# Substitutions in a minibinder against a Mucilaginibacter DUF4382 protein

The target was a DUF4382 domain-containing protein from Mucilaginibacter. Its site was a surface of β-strands bordered by loops, on which a 72-residue minibinder rested mainly through its first and third helices.

Target sequence: MKKKVMYMVLVAVCFFAYSCSTKNDPTPTTTTYKFMVNGNTYTETTAVDSATSISGGTKDLNALGVTGQSSDKSAQAAIIFFWAGTAKPKAGTYTIVGDATKIAAGQVAALVIDKVTVAKQGIYGTTGLDGSTLTVAVSASGKISLTLPSIVIKGSNFDNTDPKNSVITDVTGSISGSVAEQ

Starting binder sequence: DDDDDDLEELIKKIIKFFAKLLEKNLPIFRDIEPLKDIDNLDLKDLENPDNIKIILRDIYRFLKKRFGGGDQ

Predicted structure:
């Protein structure tokens, strides 16, 4: 079976960032990035995910996607952060907004998917109504990291155990923590 | 004046990015072919219940509600 390896470029970049880990390393290579979604703690599993421009159509967004896994590996989550334009964000403090389609310079929006299983997940977004901000730091190699205070999210839990009769429950929650590209 | 088409195209690209992120990290999604065909995504395909399409449908419904003018 012929397979295109379109994702191999992204995967290869991610794996090369792991090359320095040893038990005697003198560096802060063991910085563990953790984030919370609605009180659930996840350790970032995609530590080297590159910011990706979402190009085409009428809106150019720079996006950073991160994933996380609970300590018992029973639950996983993902967050996509969006900034205006196609370039990685510069270091600084960004105002949280709720609508990535109208995002401007100095603003950031996020979408969250939580507790993904075959039939159930939570899907949320930042509201922009809680006065929250996040902080972007940029490393010497140009990679970004984010510090997240408690940021309000709203969305729904979806239960598709019966896919013809999905149960949808509205949720107000939060995200917090720290995440990093790489 | 194709603002609705532009919004739909942006939503599809966001869905594609989520799907790719999830498939890389969630082994229950074993088929990459839906990601490769996302540019040809028909919204009617998101109305058919199966595992990957249900999740993409739910993401689409959330994005449409959120970005379709309700939170301006």
């Amino acid at each position: 079976m012929k397979k295109k390896v379109m994702y191999m470029v992204l995967v290869a970049v991610c794996f090369f960032a792991y090359s320095c880990s040893t038990k005697n390393d003198p560096t802060p290579t063991t910085t563990t990035y953790k984030f919370m979604v609605n009180g659930n703690t996840y350790t970032e599993t995609t530590a080297v995910d590159s910011a990706t421009s979402i190009s085409g159509g009428t809106k150019d967004l720079n996006a950073l996607g991160v994933t996380g896994q609970s300590s018992d590996k029973s639950a996983q989550a993902a967050i996509i952060f969006f900034w205006a334009g196609t370039a990685k964000p510069k270091a600084g403090t960004y105002t949280i907004v709720g609508d990535a389609t109208k995002i401007a310079a100095g603003q950031v929006a996020a979408l969250v998917i939580d507790k993904v299983t075959v039939a159930k997940q939570g899907i949320y977004g930042t509201t922009g109504l809680d006065g929250s901000t996040l902080t972007v730091a940029v490393s010497a190699s140009g990679k970004i990291s984010l510090t997240l205070p408690s940021i309000v999210i709203k969305g729904s839990n979806f239960d598709n155990t019966d896919p013809k009769n999905s149960v949808i429950t509205d949720v107000t929650g939060s995200i917090s923590g720290s995440v990093a590209e790489q | 004046d194709d603002d609705d088409d532009d919004l739909e195209e942006l939503i599809k690209k966001i869905i594609k990015f989520f799907a790719k992120l999830l498939e890389k990290n969630l082994p229950i999604f074993r088929d990459i072919e839906p990601l490769k065909d996302i540019d040809n995504l028909d919204l009617k395909d998101l109305e058919n219940p199966d595992n990957i399409k249900i999740i993409l449908r739910d993401i689409y419904r959330f994005l449409k509600k959120r970005f379709g003018g309700g939170d301006q």

All structures and binding changes described here were predicted computationally, not observed experimentally. Each trial made two substitutions in the parent sequence, meaning the best binder up to that point, and was compared with it.

## The helix faces over the target's strands

In trial 1, the K36M and I59Y variant lost heavily to the parent sequence on predicted affinity. Binder Lys36, in a loop, had made no stable contact, whereas Ile59 in helix 3 had packed against target Ile113 and Ile123. Tyrosine may have been too bulky for that aliphatic patch, but the variant could not be placed reliably, leaving its contacts unknown.

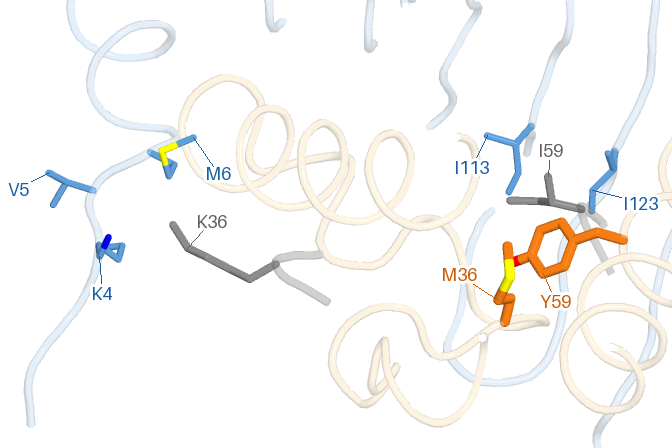
I59Y and K36M overlaid on the parent pose, with old side chains gray, new ones orange and target residues, including Ile113 and Ile123, blue. Throughout, dashed lines are the polar contacts of just the one model drawn; the text goes by what most predictions agree on, which may be fewer bonds.

With I14V and N25R in trial 2, predicted binding came out weaker. In binder helix 1, Ile14 had rested on target Phe82, and Asn25 on target Thr67. No dependable pose emerged; valine may have fallen short of the ring, or arginine may have crowded the threonine.

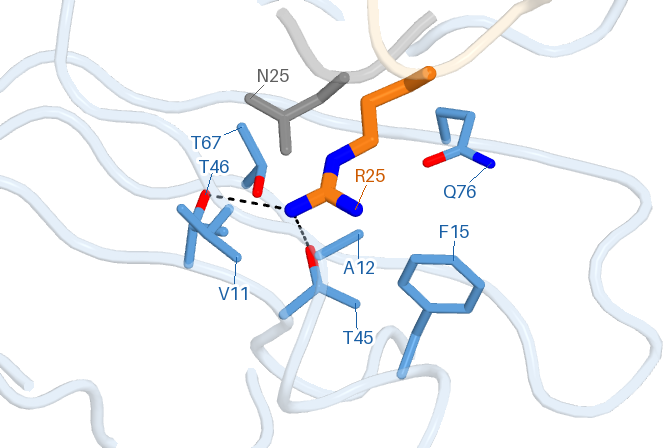
N25R with target Thr45, Thr46, Thr67 and Gln76.

The prediction for I14K and K24Y in trial 3 was a large loss of binding, with no settled placement. Binder Lys24 had lacked a steady partner, so the likelier cause was the charge introduced at position 14, beside the nonpolar ring of target Phe82.

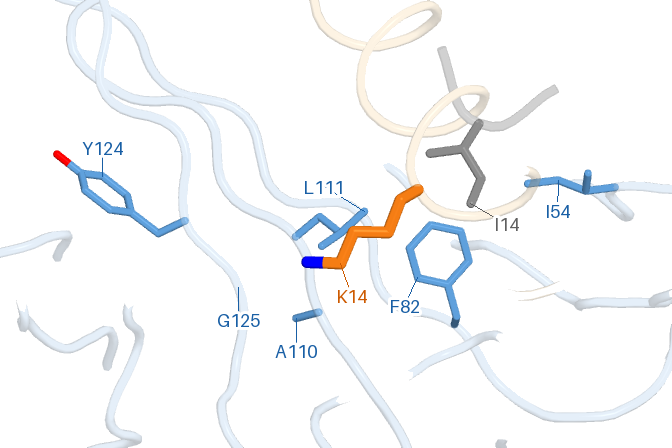
I14K overlaid on the parent pose, with target Ile54, Phe82 and Leu111.

According to the prediction, E9Q and L21N in trial 4 made the binder worse at holding the target. Binder Glu9 had made no lasting contact, while Leu21 had covered target Gly65 and Thr67. Glycine leaves a shallow hollow that leucine could plausibly fill better than polar asparagine, although the new pose was uncertain.

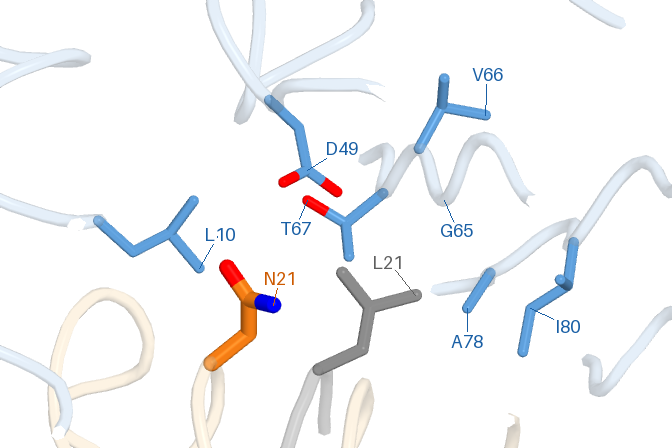
L21N overlaid on the parent pose, with target Gly65, Thr67 and Ile80.

With N25Y and L63M in place in trial 5, computed binding fell. Binder Asn25 had met target Thr67, and binder Leu63 had met target Leu111. Both large replacements for Asn25 accompanied losses, suggesting limited room, but without a trustworthy pose the flexible methionine remained an equally possible cause.

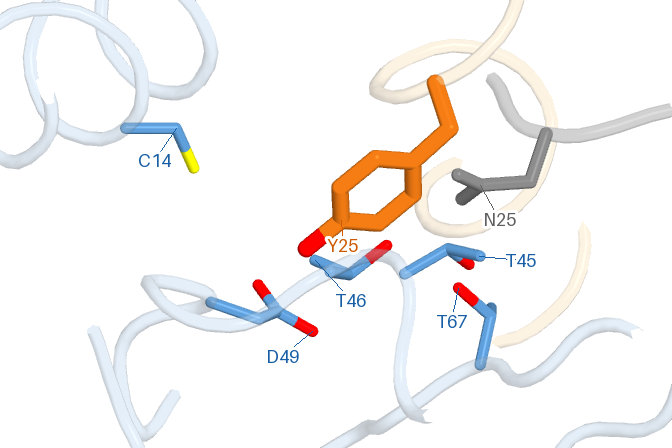
N25Y overlaid on the parent pose, with target Thr45, Thr46 and Thr67.

In the D6S and L21V variant of trial 6, the modelled interaction was greatly weakened and its geometry unresolved. Binder Asp6 had only grazed target Thr58. Position 21 seemed more relevant, since valine is shorter than leucine, favors helices less and might not cover target Gly65 and Thr67.

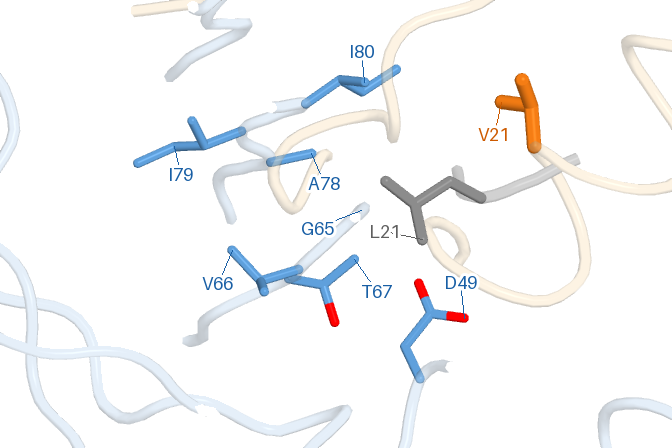
L21V overlaid on the parent pose, with target Gly65, Thr67 and Ala78.

In trial 7, the L10Q and F17W variant lost on predicted affinity and had no clear pose. Binder Leu10 had contacted target Leu61 and Thr101, while binder Phe17 had lain over target Ala63, Gly65 and Ile80. Glutamine may have been too polar for the first contact, or tryptophan too large for the second.

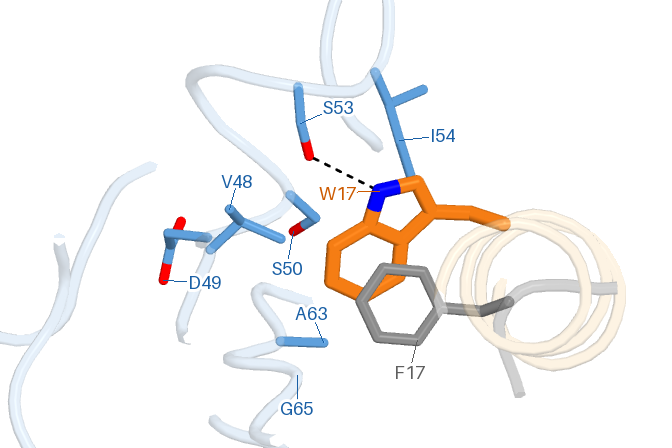
F17W with target Ile54, Ala63 and Gly65.

With E9T and L21T in trial 8, computed binding came out far weaker. Only binder Leu21 had held steady contacts, with target Gly65 and Thr67, and the new contacts could not be determined. Threonine shares valine's short, β-branched shape, which may have suited this helical position especially poorly.

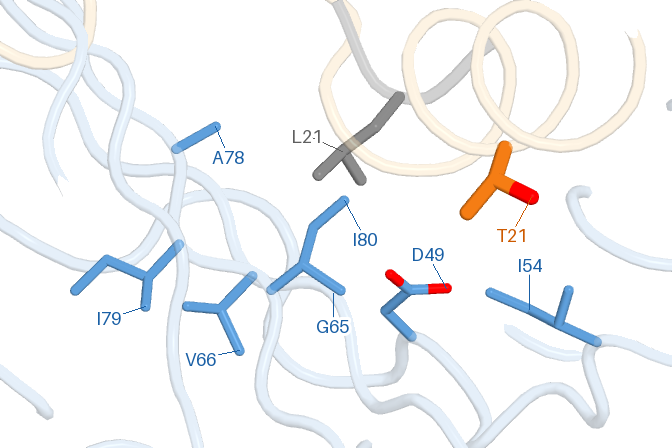
L21T overlaid on the parent pose, with target Gly65, Val66 and Ile80.

The prediction for F18R and L26S in trial 9 was a loss of binding, again without a reliable complex. Binder Phe18 had sat against target Ile80, Leu111 and Ile113, an unpromising environment for a charge. Serine may also have been too small to replace binder Leu26 against target Gln76 and Val116.

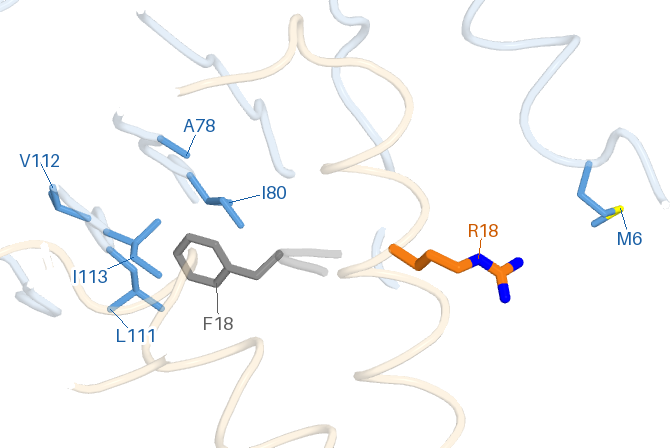
F18R overlaid on the parent pose, with target Ile80, Leu111 and Ile113.

According to the prediction, L21F and L63R in trial 10 left the binder less able to hold the target. Its placement was uncertain, but phenylalanine may have overfilled the space above target Gly65, or arginine may have brought charge against target Leu111. The starting design remained the parent sequence.

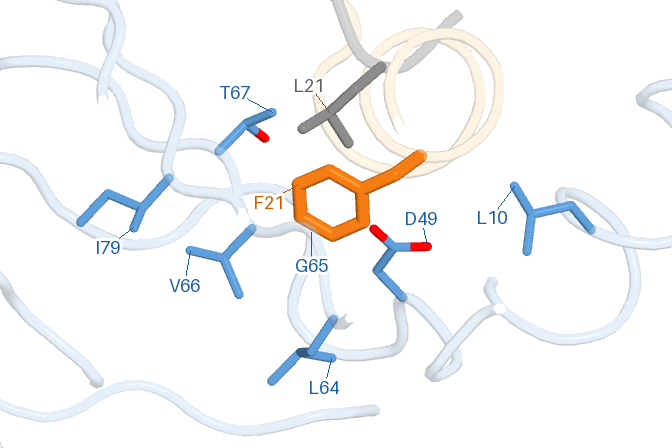
L21F overlaid on the parent pose, with target Leu64, Gly65 and Thr67.

## The polar edge of helix 3

With D6E and D58N in place in trial 11, predicted binding rose sharply. Binder Glu6 only brushed target Thr58, as aspartate had. Binder Asn58 kept the hydrogen bonds to target Gln121 and Asn160 and the packing against Phe158. Elsewhere, binder Phe17 gained contact with target Ile54, binder Ile55 reached target Val118, and binder Arg57 hydrogen-bonded to the backbone of target Pro163.

The unchanged contacts at the substituted positions did not explain the gain. A neutral amide may have been cheaper to bury beside target Phe158 than a carboxylate, but neither substitution was tested alone. Both were carried forward.

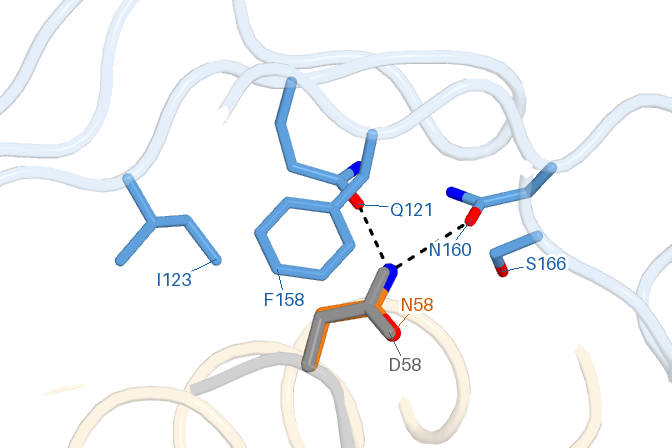
D58N with target Gln121, Phe158 and Asn160.

## The end of helix 1 and the adjoining loop

In the P27Y and I28Y variant of trial 12, the modelled interaction was greatly strengthened. Binder Pro27 had touched target Gln76, whereas Tyr27 had no stable partner. Binder position 28 moved from target Thr117 to Thr45 and Gln69, polar residues against which a tyrosine ring can lie with its hydroxyl exposed.

Binder Phe29 gained target Thr67 and Gln76, and binder Asp31 gained target Thr117. Binder Phe18, Leu26 and Ile55 lost target Leu111, Gln76 and Val116, respectively. The benefit could have come from the new ring contacts, from a backbone freed of proline, or from both. The two tyrosines joined the parent sequence.

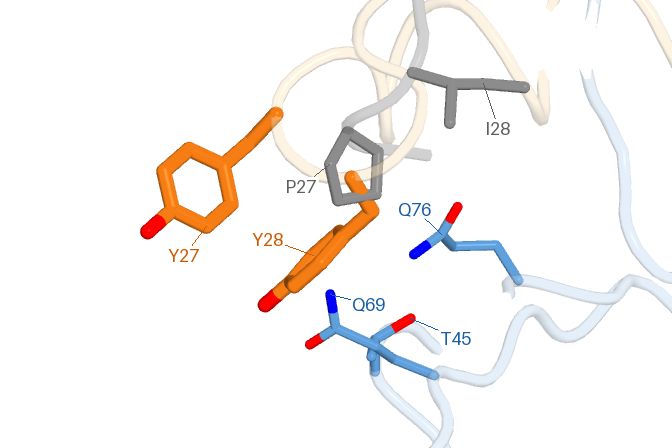
I28Y and P27Y with target Thr45, Gln69 and Gln76, the previous binder overlaid on the new pose.

In trial 13, the Y28E and D31T variant lost to this parent sequence on predicted affinity. Binder Glu28 left target Thr45 and Gln69 and only skimmed Gln76, Val116 and Thr117. Binder Thr31 gave up aspartate's packing against target Thr117 and Val118 and its hydrogen bond to the Val118 backbone. Binder Phe29 also lost target Thr67 and Gln76, suggesting that this edge had loosened despite some added packing elsewhere.

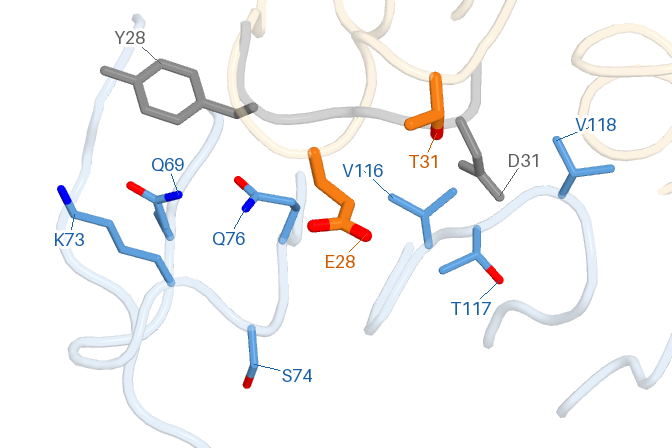
Y28E and D31T with target Gln69, Gln76, Thr117 and Val118.

## Aromatic contacts and the flank of helix 1

With Y28F and F62D in trial 14, computed binding came out far weaker. Binder Phe62 had spanned target Leu111, Ile123, Tyr124 and Gly125, whereas Asp62 retained only Ile123. Binder Phe28 left target Thr45 and Gln69 and merely grazed Gln76. The whole binder shifted, losing loop contacts through its Phe29 and Asp31. Charge on a hydrophobic patch was a plausible cause, although losing the tyrosine hydroxyl may have contributed.

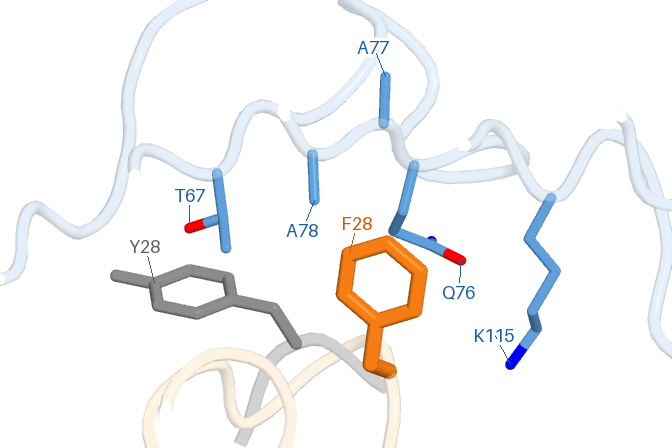
Y28F with target Thr67, Gln76 and Ala78, the previous binder overlaid on the new pose.

The prediction for K13D and D71E in trial 15 was essentially no change in binding. Binder Lys13 had packed against target Ile54 and Ser55 and hydrogen-bonded to the Ser55 backbone, while binder Asp71 had brushed target Lys102. Neither replacement held a steady contact, suggesting that these interactions contributed little. The parent sequence was retained.

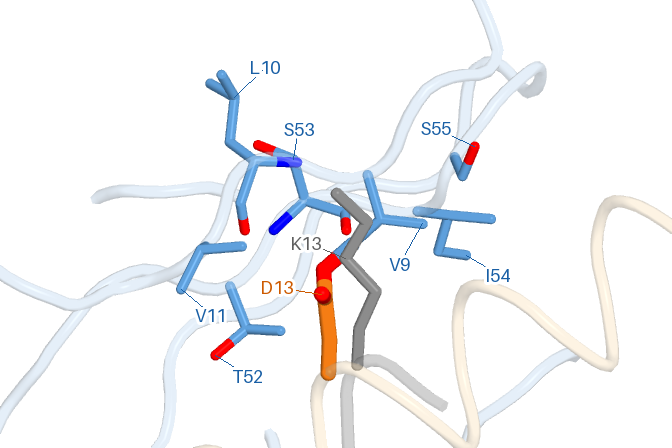
K13D with target Ser53, Ile54 and Ser55.

According to the prediction, K13T and K24M in trial 16 made the binder neither appreciably better nor worse at holding the target. Binder Thr13 contacted target Leu61 instead of Ile54 and Ser55, and binder Met24 packed against target Val48, which lysine had scarcely reached. Both positions appeared tolerant, and neither substitution was kept.

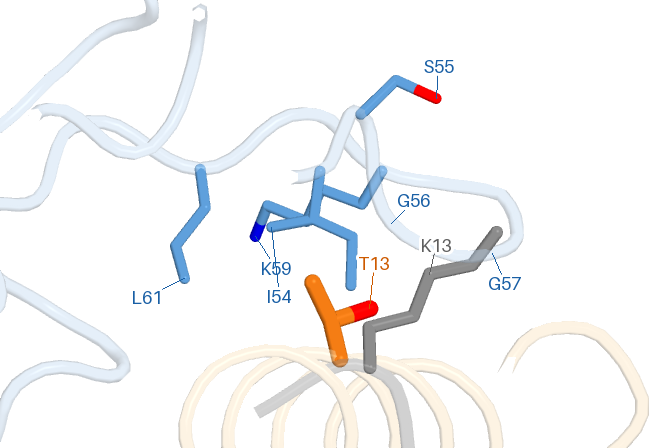
K13T with target Ile54, Ser55 and Leu61.

With F17V and F62D in place in trial 17, predicted binding fell steeply, and no credible pose remained. Binder Phe17 had covered target Ile54, Ala63, Leu64, Gly65 and Ile80, a surface probably too broad for valine. F62D again removed the ring over target Leu111 and Ile123. Both variants containing it fared far worse, although it was never isolated.

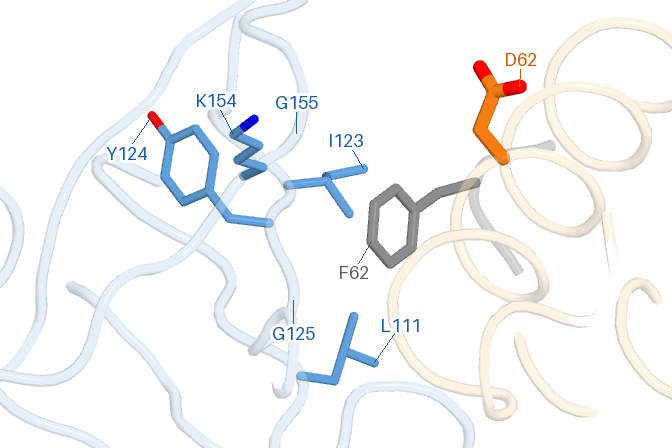
F62D overlaid on the parent pose, with target Leu111, Ile123, Tyr124 and Gly125.

## The interface as a whole

The best design came from trial 12. It carried D6E, P27Y, I28Y and D58N and was predicted to bind far better than the starting design. In its confidently modelled interface, binder Glu6 also hydrogen-bonded to target Thr58.

Final binder sequence: DDDDDELEELIKKIIKFFAKLLEKNLYYFRDIEPLKDIDNLDLKDLENPDNIKIILRNIYRFLKKRFGGGDQ

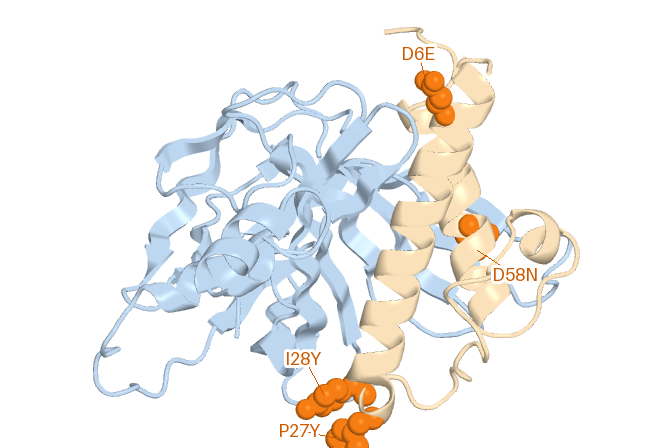
The final complex, with the target pale blue, the binder pale orange and the side chains of D6E, P27Y, I28Y and D58N as orange spheres.

The predictions favored a closely fitted hydrophobic center, although the paired substitutions made each positional preference an inference. On the binder, this meant aromatic rings at Phe17, Phe18 and Phe62 and aliphatic side chains at Leu10, Ile14, Leu21 and Ile59. Around that center, they favored a compact amide at Asn25, neutral Asn58 beside target Gln121, Phe158 and Asn160, and a segment in which binder Tyr28, Phe29 and Asp31 engaged both the target's strands and its Val116 to Val118 loop.

Binder positions 13, 24 and 71 tolerated the changes tried. The predictions argued against placing charge on the hydrophobic face, shrinking its aromatic rings, enlarging Phe17 or Ile59, and replacing Leu21, particularly with a short β-branched residue.